Sequence edits in a minibinder designed against a CYTH domain-containing protein

The target was a CYTH domain-containing protein from Acidimicrobiia.

Target sequence: MEDRRPGSGRYARLEREQRWVLDSVPTEARPRAEIVDRYLLGTRLRLRRMTSSDGLVLKLGQKVRVEATDPERVMVTSIYLSPEEFDVLATLPAAEIAKSRFVLPWGTGALAVDRFHGRLRGLVLAEIELGADDELLDPPPFARADVTHDDRYSGGELASATASEIAALLQRWI

Starting binder sequence: MSKKLRAKAYNMFDSDGDIVIAIISEDGKSVLVEAKEDGSVDLTIDPEEALELLEELEDKVDEEDREKIEKVKEIIREVLRR

Predicted structure:
């Protein structure tokens, strides 16, 4: 029986994660997926197409912070879509990001490592999901910076970043 | 040069716990997304059908969401008058 409280139920999950900027994809990370995200302009909605050896995943997502001052913890709502439903939503105005996702086993979990393409070429981000009460992990030795609390690296901000904003983000690590 | 259109999204829960998201772009396109607890998804793009569904929804939501419904209905009516 599903919990029907706000921020709960089958469509909403607590997501907690740490995020880091890397110089490159670690050698032992394995390819997992190709991702194209469309961030619907003016909203917090994301339309995702993800292609992997396991098939095609199409979804409409939204993130809502549990606390305004804690970007680490968000309630994520995911609505899985048919291709026809995706095509309808893809007509809405959006800013697009494309990235290749790699996976690297790490501790008892796994790092998702994203290599961005196009305007964001040169950006590599790693993330790892934490349990709600887990202690923070030490940075991987190949991490350059912890960006968990840096909203400039959120997908929505990256999708709408100007060329000068992107250059500034990349210069801090190079 | 390129003019980027924007949209607004209005998120609602009805009394059954279904999620309704109204997405309205500046060019007048609207999409009403109903995500139901049984996992089904309904999309409504026809503005007259969207108004009918929003009217039905008014009795199923709290006061805060009724305000959102009224805003969305007004926007759709304005688009229909164009």
């Amino acid at each position: 029986m599903e919990d029907r409280r706000p921020g709960s139920g089958r469509y909403a999950r607590l997501e907690r994660e740490q995020r880091w900027v890397l110089d490159s994809v670690p050698t032992e990370a394995r390819p997992r997926a190709e991702i194209v995200d469309r961030y619907l302009l003016g909203t917090r909605l994301r339309l995702r197409r993800m292609t992997s050896s396991d098939g095609l995943v199409l979804k409409l997502g939204q993130k809502v912070r549990v606390e305004a001052t804690d970007p680490e913890r968000v309630m994520v709502t995911s609505i899985y879509l048919s291709p026809e439903e995706f095509d309808v939503l893809a007509t809405l105005p959006a800013a697009e990001i494309a990235k290749s996702r790699f996976v690297l086993p790490w501790g008892t979990g796994a790092l998702a490592v994203d290599r961005f393409h196009g305007r964001l070429r040169g950006l590599v981000l790693a993330e790892i999901e934490l349990g709600a009460d887990d202690e923070l992990l030490d940075p991987p030795p190949f991490a350059r910076a912890d960006v968990t609390h840096d909203d400039r690296y959120s997908g929505g901000e990256l999708a709408s970043a100007t060329a000068s904003e992107i250059a500034a983000l990349l210069q801090r690590w190079i | 040069m390129s003019k980027k259109l924007r949209a607004k999204a209005y998120n609602m829960f009805d009394s059954d716990g279904d999620i309704v998201i109204a997405i309205i772009s500046e060019d007048g396109k609207s999409v009403l997304v109903e995500a139901k607890e049984d996992g089904s998804v309904d999309l409504t793009i026809d503005p007259e059908e969207a108004l009918e569904l929003l009217e039905e929804l008014e009795d199923k939501v709290d006061e805060e969401d009724r305000e959102k419904i009224e805003k969305v209905k007004e926007i759709i009516r304005e688009v229909l008058r164009r």

All structures and all effects of sequence changes described here were inferred by computation, not measured.

1. The prediction for I45D was a large setback relative to the starting design. Binder I45, a loop residue, had only grazed target V88, and with aspartate in its place the binder could not be positioned reliably. So slight a contact hardly explained the loss, although a charge may have been poorly tolerated beside the nonpolar valine or against the binder's own core.

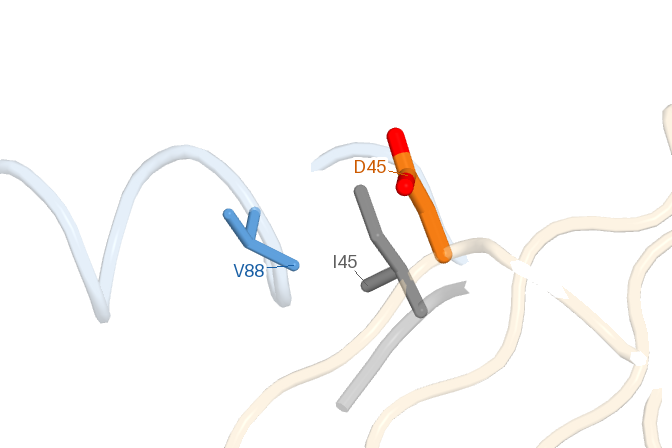
I45D beside target V88, with the variant overlaid on the earlier design's pose, the old side chain in gray, the new one in orange and the target in blue. Throughout, dashed lines are the polar contacts of just the one model drawn; the text goes by what most predictions agree on, which may be fewer bonds.

2. Predicted binding by the D16G variant fell far behind that of the starting design. Binder D16 lay in a loop and had no persistent contact with the target, yet the variant had no dependable binding pose. The contacts offered no explanation, but the flexibility of glycine may have loosened the turn between the binder's first and second strands.

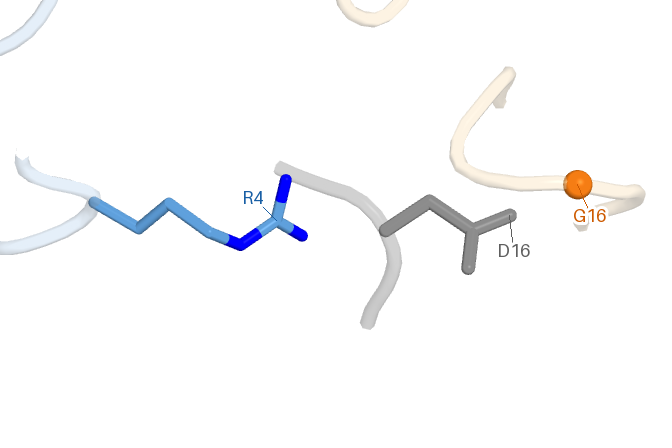
D16G and target R4, with the variant overlaid on the earlier design's pose.

3. When G39A was introduced, the modelled complex was much weaker. Binder G39, in the fourth strand, had brushed target Y11, whereas the variant's placement was uncertain. Glycine fits tight spaces and adopts backbone angles that other residues disfavor, so even a methyl group may have crowded the site or strained the chain.

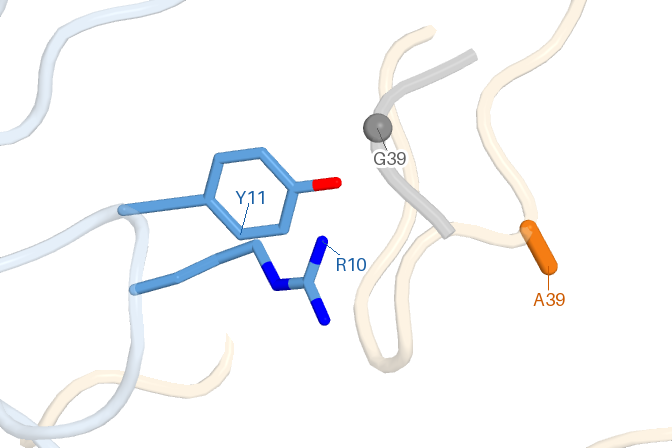
G39A near target R10 and Y11, with the variant overlaid on the earlier design's pose.

4. D14L was a predicted improvement, and this variant became the best design so far. Neither residue at this position in the binder's first strand kept in contact with the target. Nearby, however, binder N11 now packed against target P6, and binder F13 against target R5. Leucine suits a β-strand better than aspartate does, and may have acted indirectly by steadying this strand beside the target's N-terminal loop.

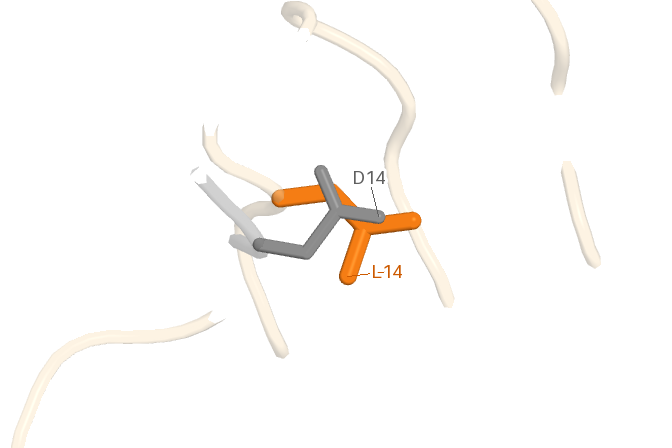
D14L, with no target residue close enough to be drawn.

5. Computed binding by the I23N variant trailed that of the best design so far by a wide margin. From the binder's second strand, I23 had rested against target L45 and L92; with asparagine, no credible pose emerged. A polar amide probably suited this site poorly, since it would give up water on burial and find no hydrogen-bonding partner in the leucine side chains.

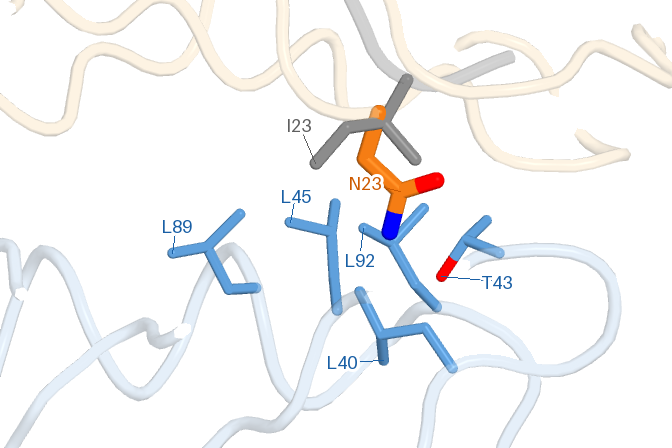
I23N among target L40, T43, L45, L89 and L92, with the variant overlaid on the earlier design's pose.

6. With F13W, the predicted complex was far weaker. Binder F13 had lain against target R4, R5, S8 and G9 and made a backbone hydrogen bond to that arginine at position 4. The tryptophan variant could not be docked with any certainty. Its larger ring system may have been too bulky to sit against this polar loop.

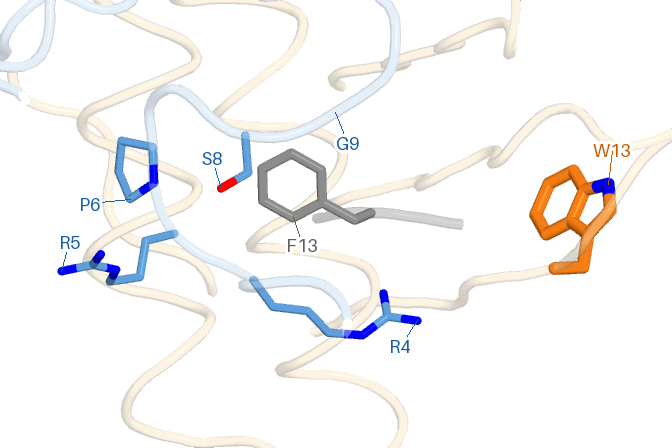
F13W beside target R4, R5, P6, S8 and G9, with the variant overlaid on the earlier design's pose.

7. I19E amounted to a major predicted setback. Binder I19, in the second strand, had packed against target Y11, while the glutamate made only glancing contact with target T77. Binder E37 gained a backbone hydrogen bond to target Y11, but binder V41 lost its contact with target E85. The new bond apparently could not make up for losing a nonpolar partner for the tyrosine.

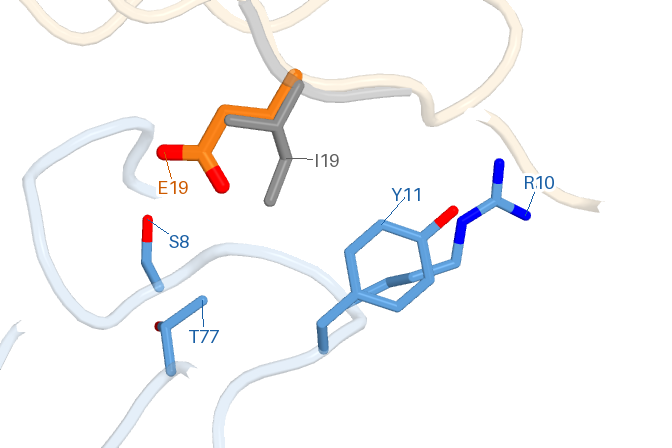
I19E with target S8, R10, Y11 and T77.

8. Predicted binding by the N11Q variant surpassed that of the best design so far, and the edit was retained alongside D14L. Binder N11, in the first strand, had touched target P6 and hydrogen-bonded to target Q62. Glutamine kept the hydrogen bond but gave up the proline contact. The gain thus came with no added contact, though the extra methylene may have let the amide reach its partner with better geometry.

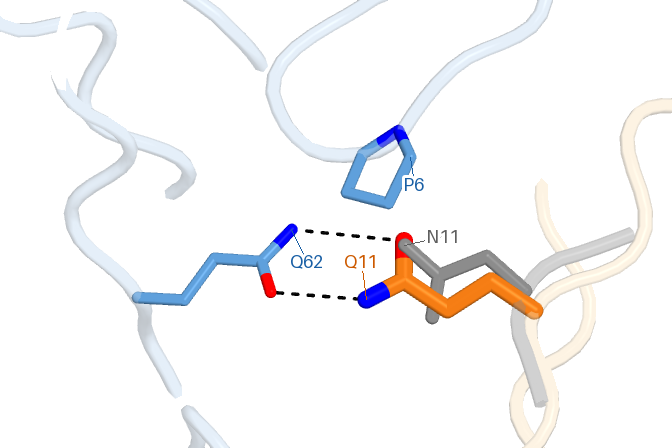
N11Q with target P6 and Q62.

9. Introducing A22Y made the modelled complex much weaker. Binder A22 had no lasting target contact, and the variant lacked a trustworthy pose. Side chains alternate between the faces of a β-strand, so this one probably pointed away from the face on which binder I23 met the target. A tyrosine there may have disrupted the binder's own packing.

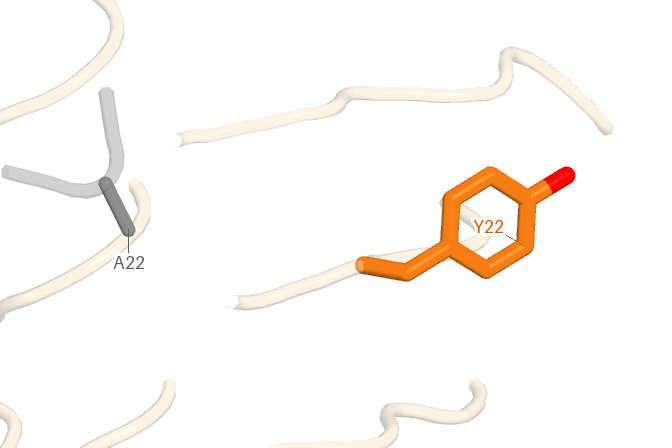
A22Y, with the variant overlaid on the earlier design's pose and no target residue close enough to be drawn.

10. The prediction for F13D was an improvement, and the edit was carried forward with N11Q and D14L. Binder F13 had been packing against target R4, R5 and S8. Aspartate replaced these contacts with a hydrogen bond to target S8, and binder Q11 gained one to the backbone of the same serine. Together with the F13W result, this suggested that the polar, arginine-rich loop was better matched by a small hydrogen-bond acceptor than by aromatic bulk.

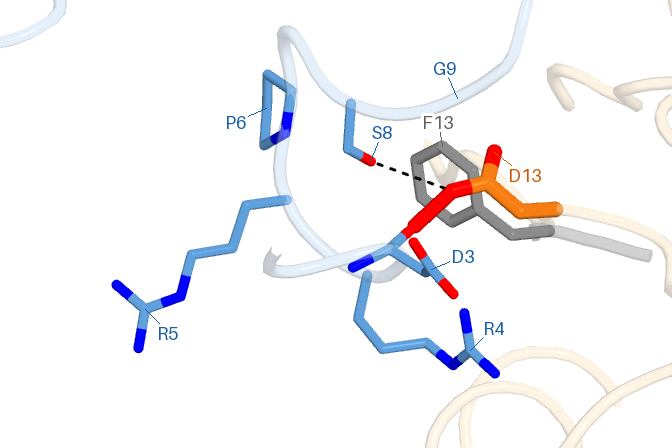
F13D beside target D3, R4, R5, P6, S8 and G9.

11. Expected binding by the I23Q variant was far below that of the best design so far. Binder I23 was by then nestled against target L40, L45 and L92, and substituting glutamine left the binder's position unresolved. The longer amide fared poorly just as asparagine had, which pointed to polarity, more than reach, as the difficulty among these leucines.

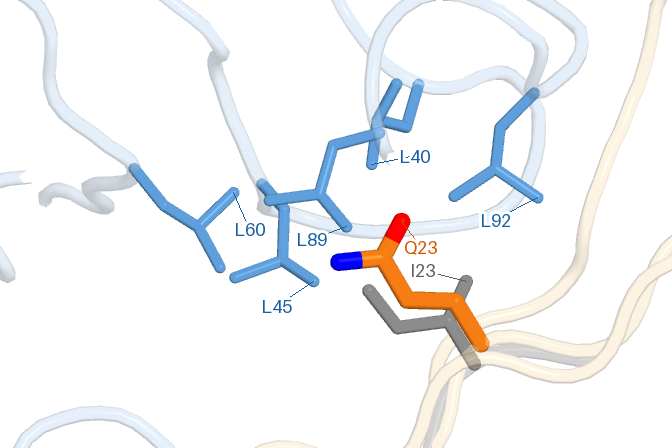
I23Q among target L40, L45, L60, L89 and L92, with the variant overlaid on the earlier design's pose.

12. When V41I was introduced, the computed complex was considerably weaker. Binder V41, in the fourth strand, had contacted target E85; isoleucine did so too and also reached target I79. Elsewhere, however, the hydrogen bonds from binder Q11 and D13 to target S8 disappeared, as did the backbone hydrogen bond from binder D16 to target R10. The added methyl group may have shifted the binder enough to trade those bonds for a little local packing.

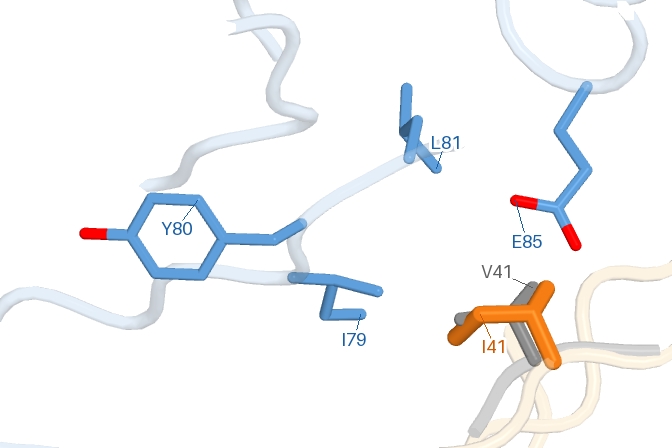
V41I with target I79, Y80, L81 and E85.

13. I23Y was a severe predicted setback. Whereas binder I23 had fitted against target L40, L45 and L92, tyrosine gave no convincing arrangement of the complex. Its ring is largely nonpolar, but it is also large, rigid and tipped with a hydroxyl. Across the substitutions at this position, the leucine cluster appeared to favor a side chain that was both compact and wholly nonpolar.

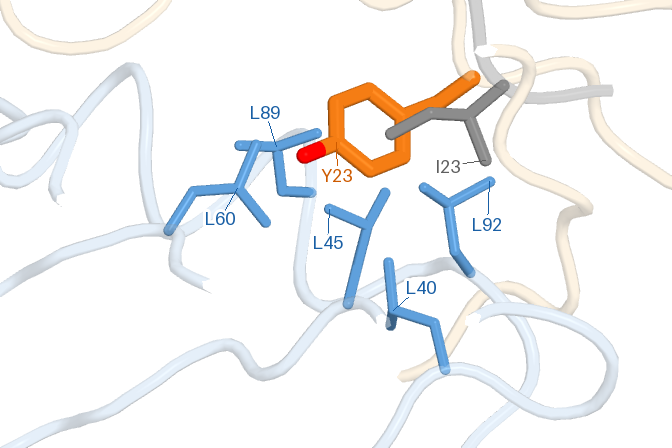
I23Y among target L40, L45, L60, L89 and L92, with the variant overlaid on the earlier design's pose.

14. Predicted binding by the K4R variant resembled that of the best design so far, and the edit was not kept. Binder K4, in a loop near the N-terminus, had leaned on target L41. Arginine preserved this contact and added one with target A95. Both side chains carry a positive charge on a long aliphatic stem, which probably made them interchangeable here.

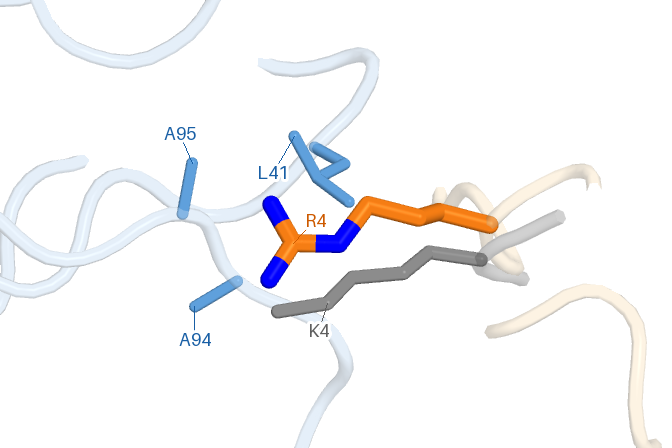
K4R with target L41, A94 and A95.

15. With L43A, the modelled complex was far weaker. Binder L43, in the fourth strand, had packed against E85 and V88 on a target helix, and the alanine variant had no well-defined pose. A lone methyl group was presumably too short to cover the valine and the aliphatic part of the glutamate.

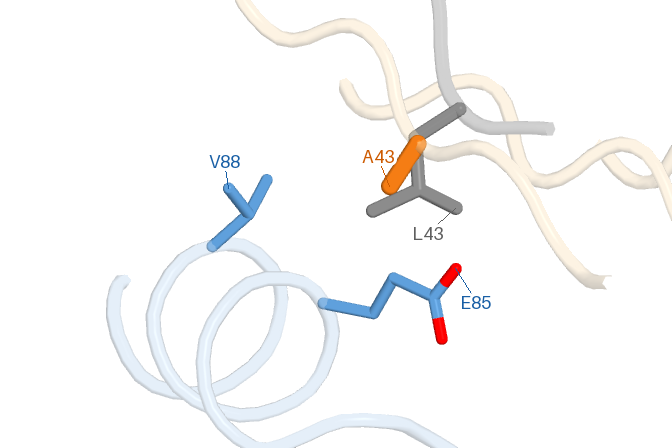
L43A beside target E85 and V88, with the variant overlaid on the earlier design's pose.

The best design overall carried N11Q/F13D/D14L. It was predicted to bind far better than the starting design, and its interface was modelled with confidence.

Final binder sequence: MSKKLRAKAYQMDLSDGDIVIAIISEDGKSVLVEAKEDGSVDLTIDPEEALELLEELEDKVDEEDREKIEKVKEIIREVLRR

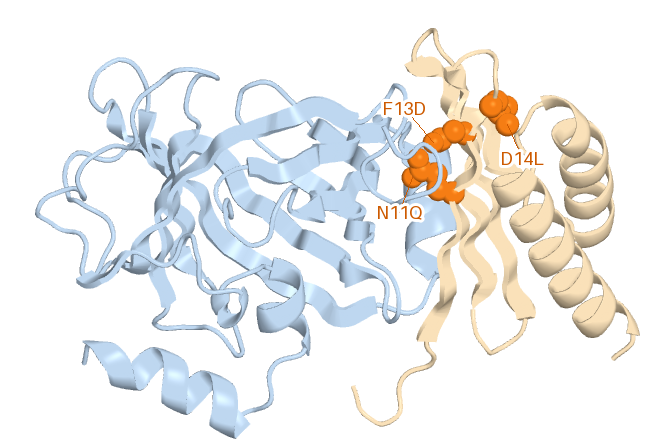
The whole final complex, with the target in pale blue, the binder in pale orange and the side chains changed by N11Q/F13D/D14L as orange spheres.

For this target, the predictions favored a binder sheet with a closely fitted aliphatic face. Isoleucine was preferred at binder position 23, against target L40, L45 and L92, and at position 19, against target Y11. Leucine was preferred at binder position 43 and valine at 41, both facing the target helix bearing E85. Binder A9, I21, V31, V33 and A35 extended this face, and binder A7 formed a backbone hydrogen bond with target L41, but these positions were not varied.

Toward the target's N-terminal loop, the predictions favored polar side chains: glutamine at binder position 11 for target S8 and Q62, and aspartate at 13 for target S8. Leucine at 14 helped without a steady contact of its own. The final model also showed salt bridges from binder E37 to target R10 and from binder D62 and D65 to target R4, none of them tested by an edit. Lysine and arginine served about equally at binder position 4.

The predictions argued against polar or charged groups on the aliphatic face, extra bulk at binder positions 13, 23 and 41, and a shortened side chain at 43. They also favored retaining binder D16, A22, G39 and I45, where substitution was costly even though the side chains had little or no contact with the target.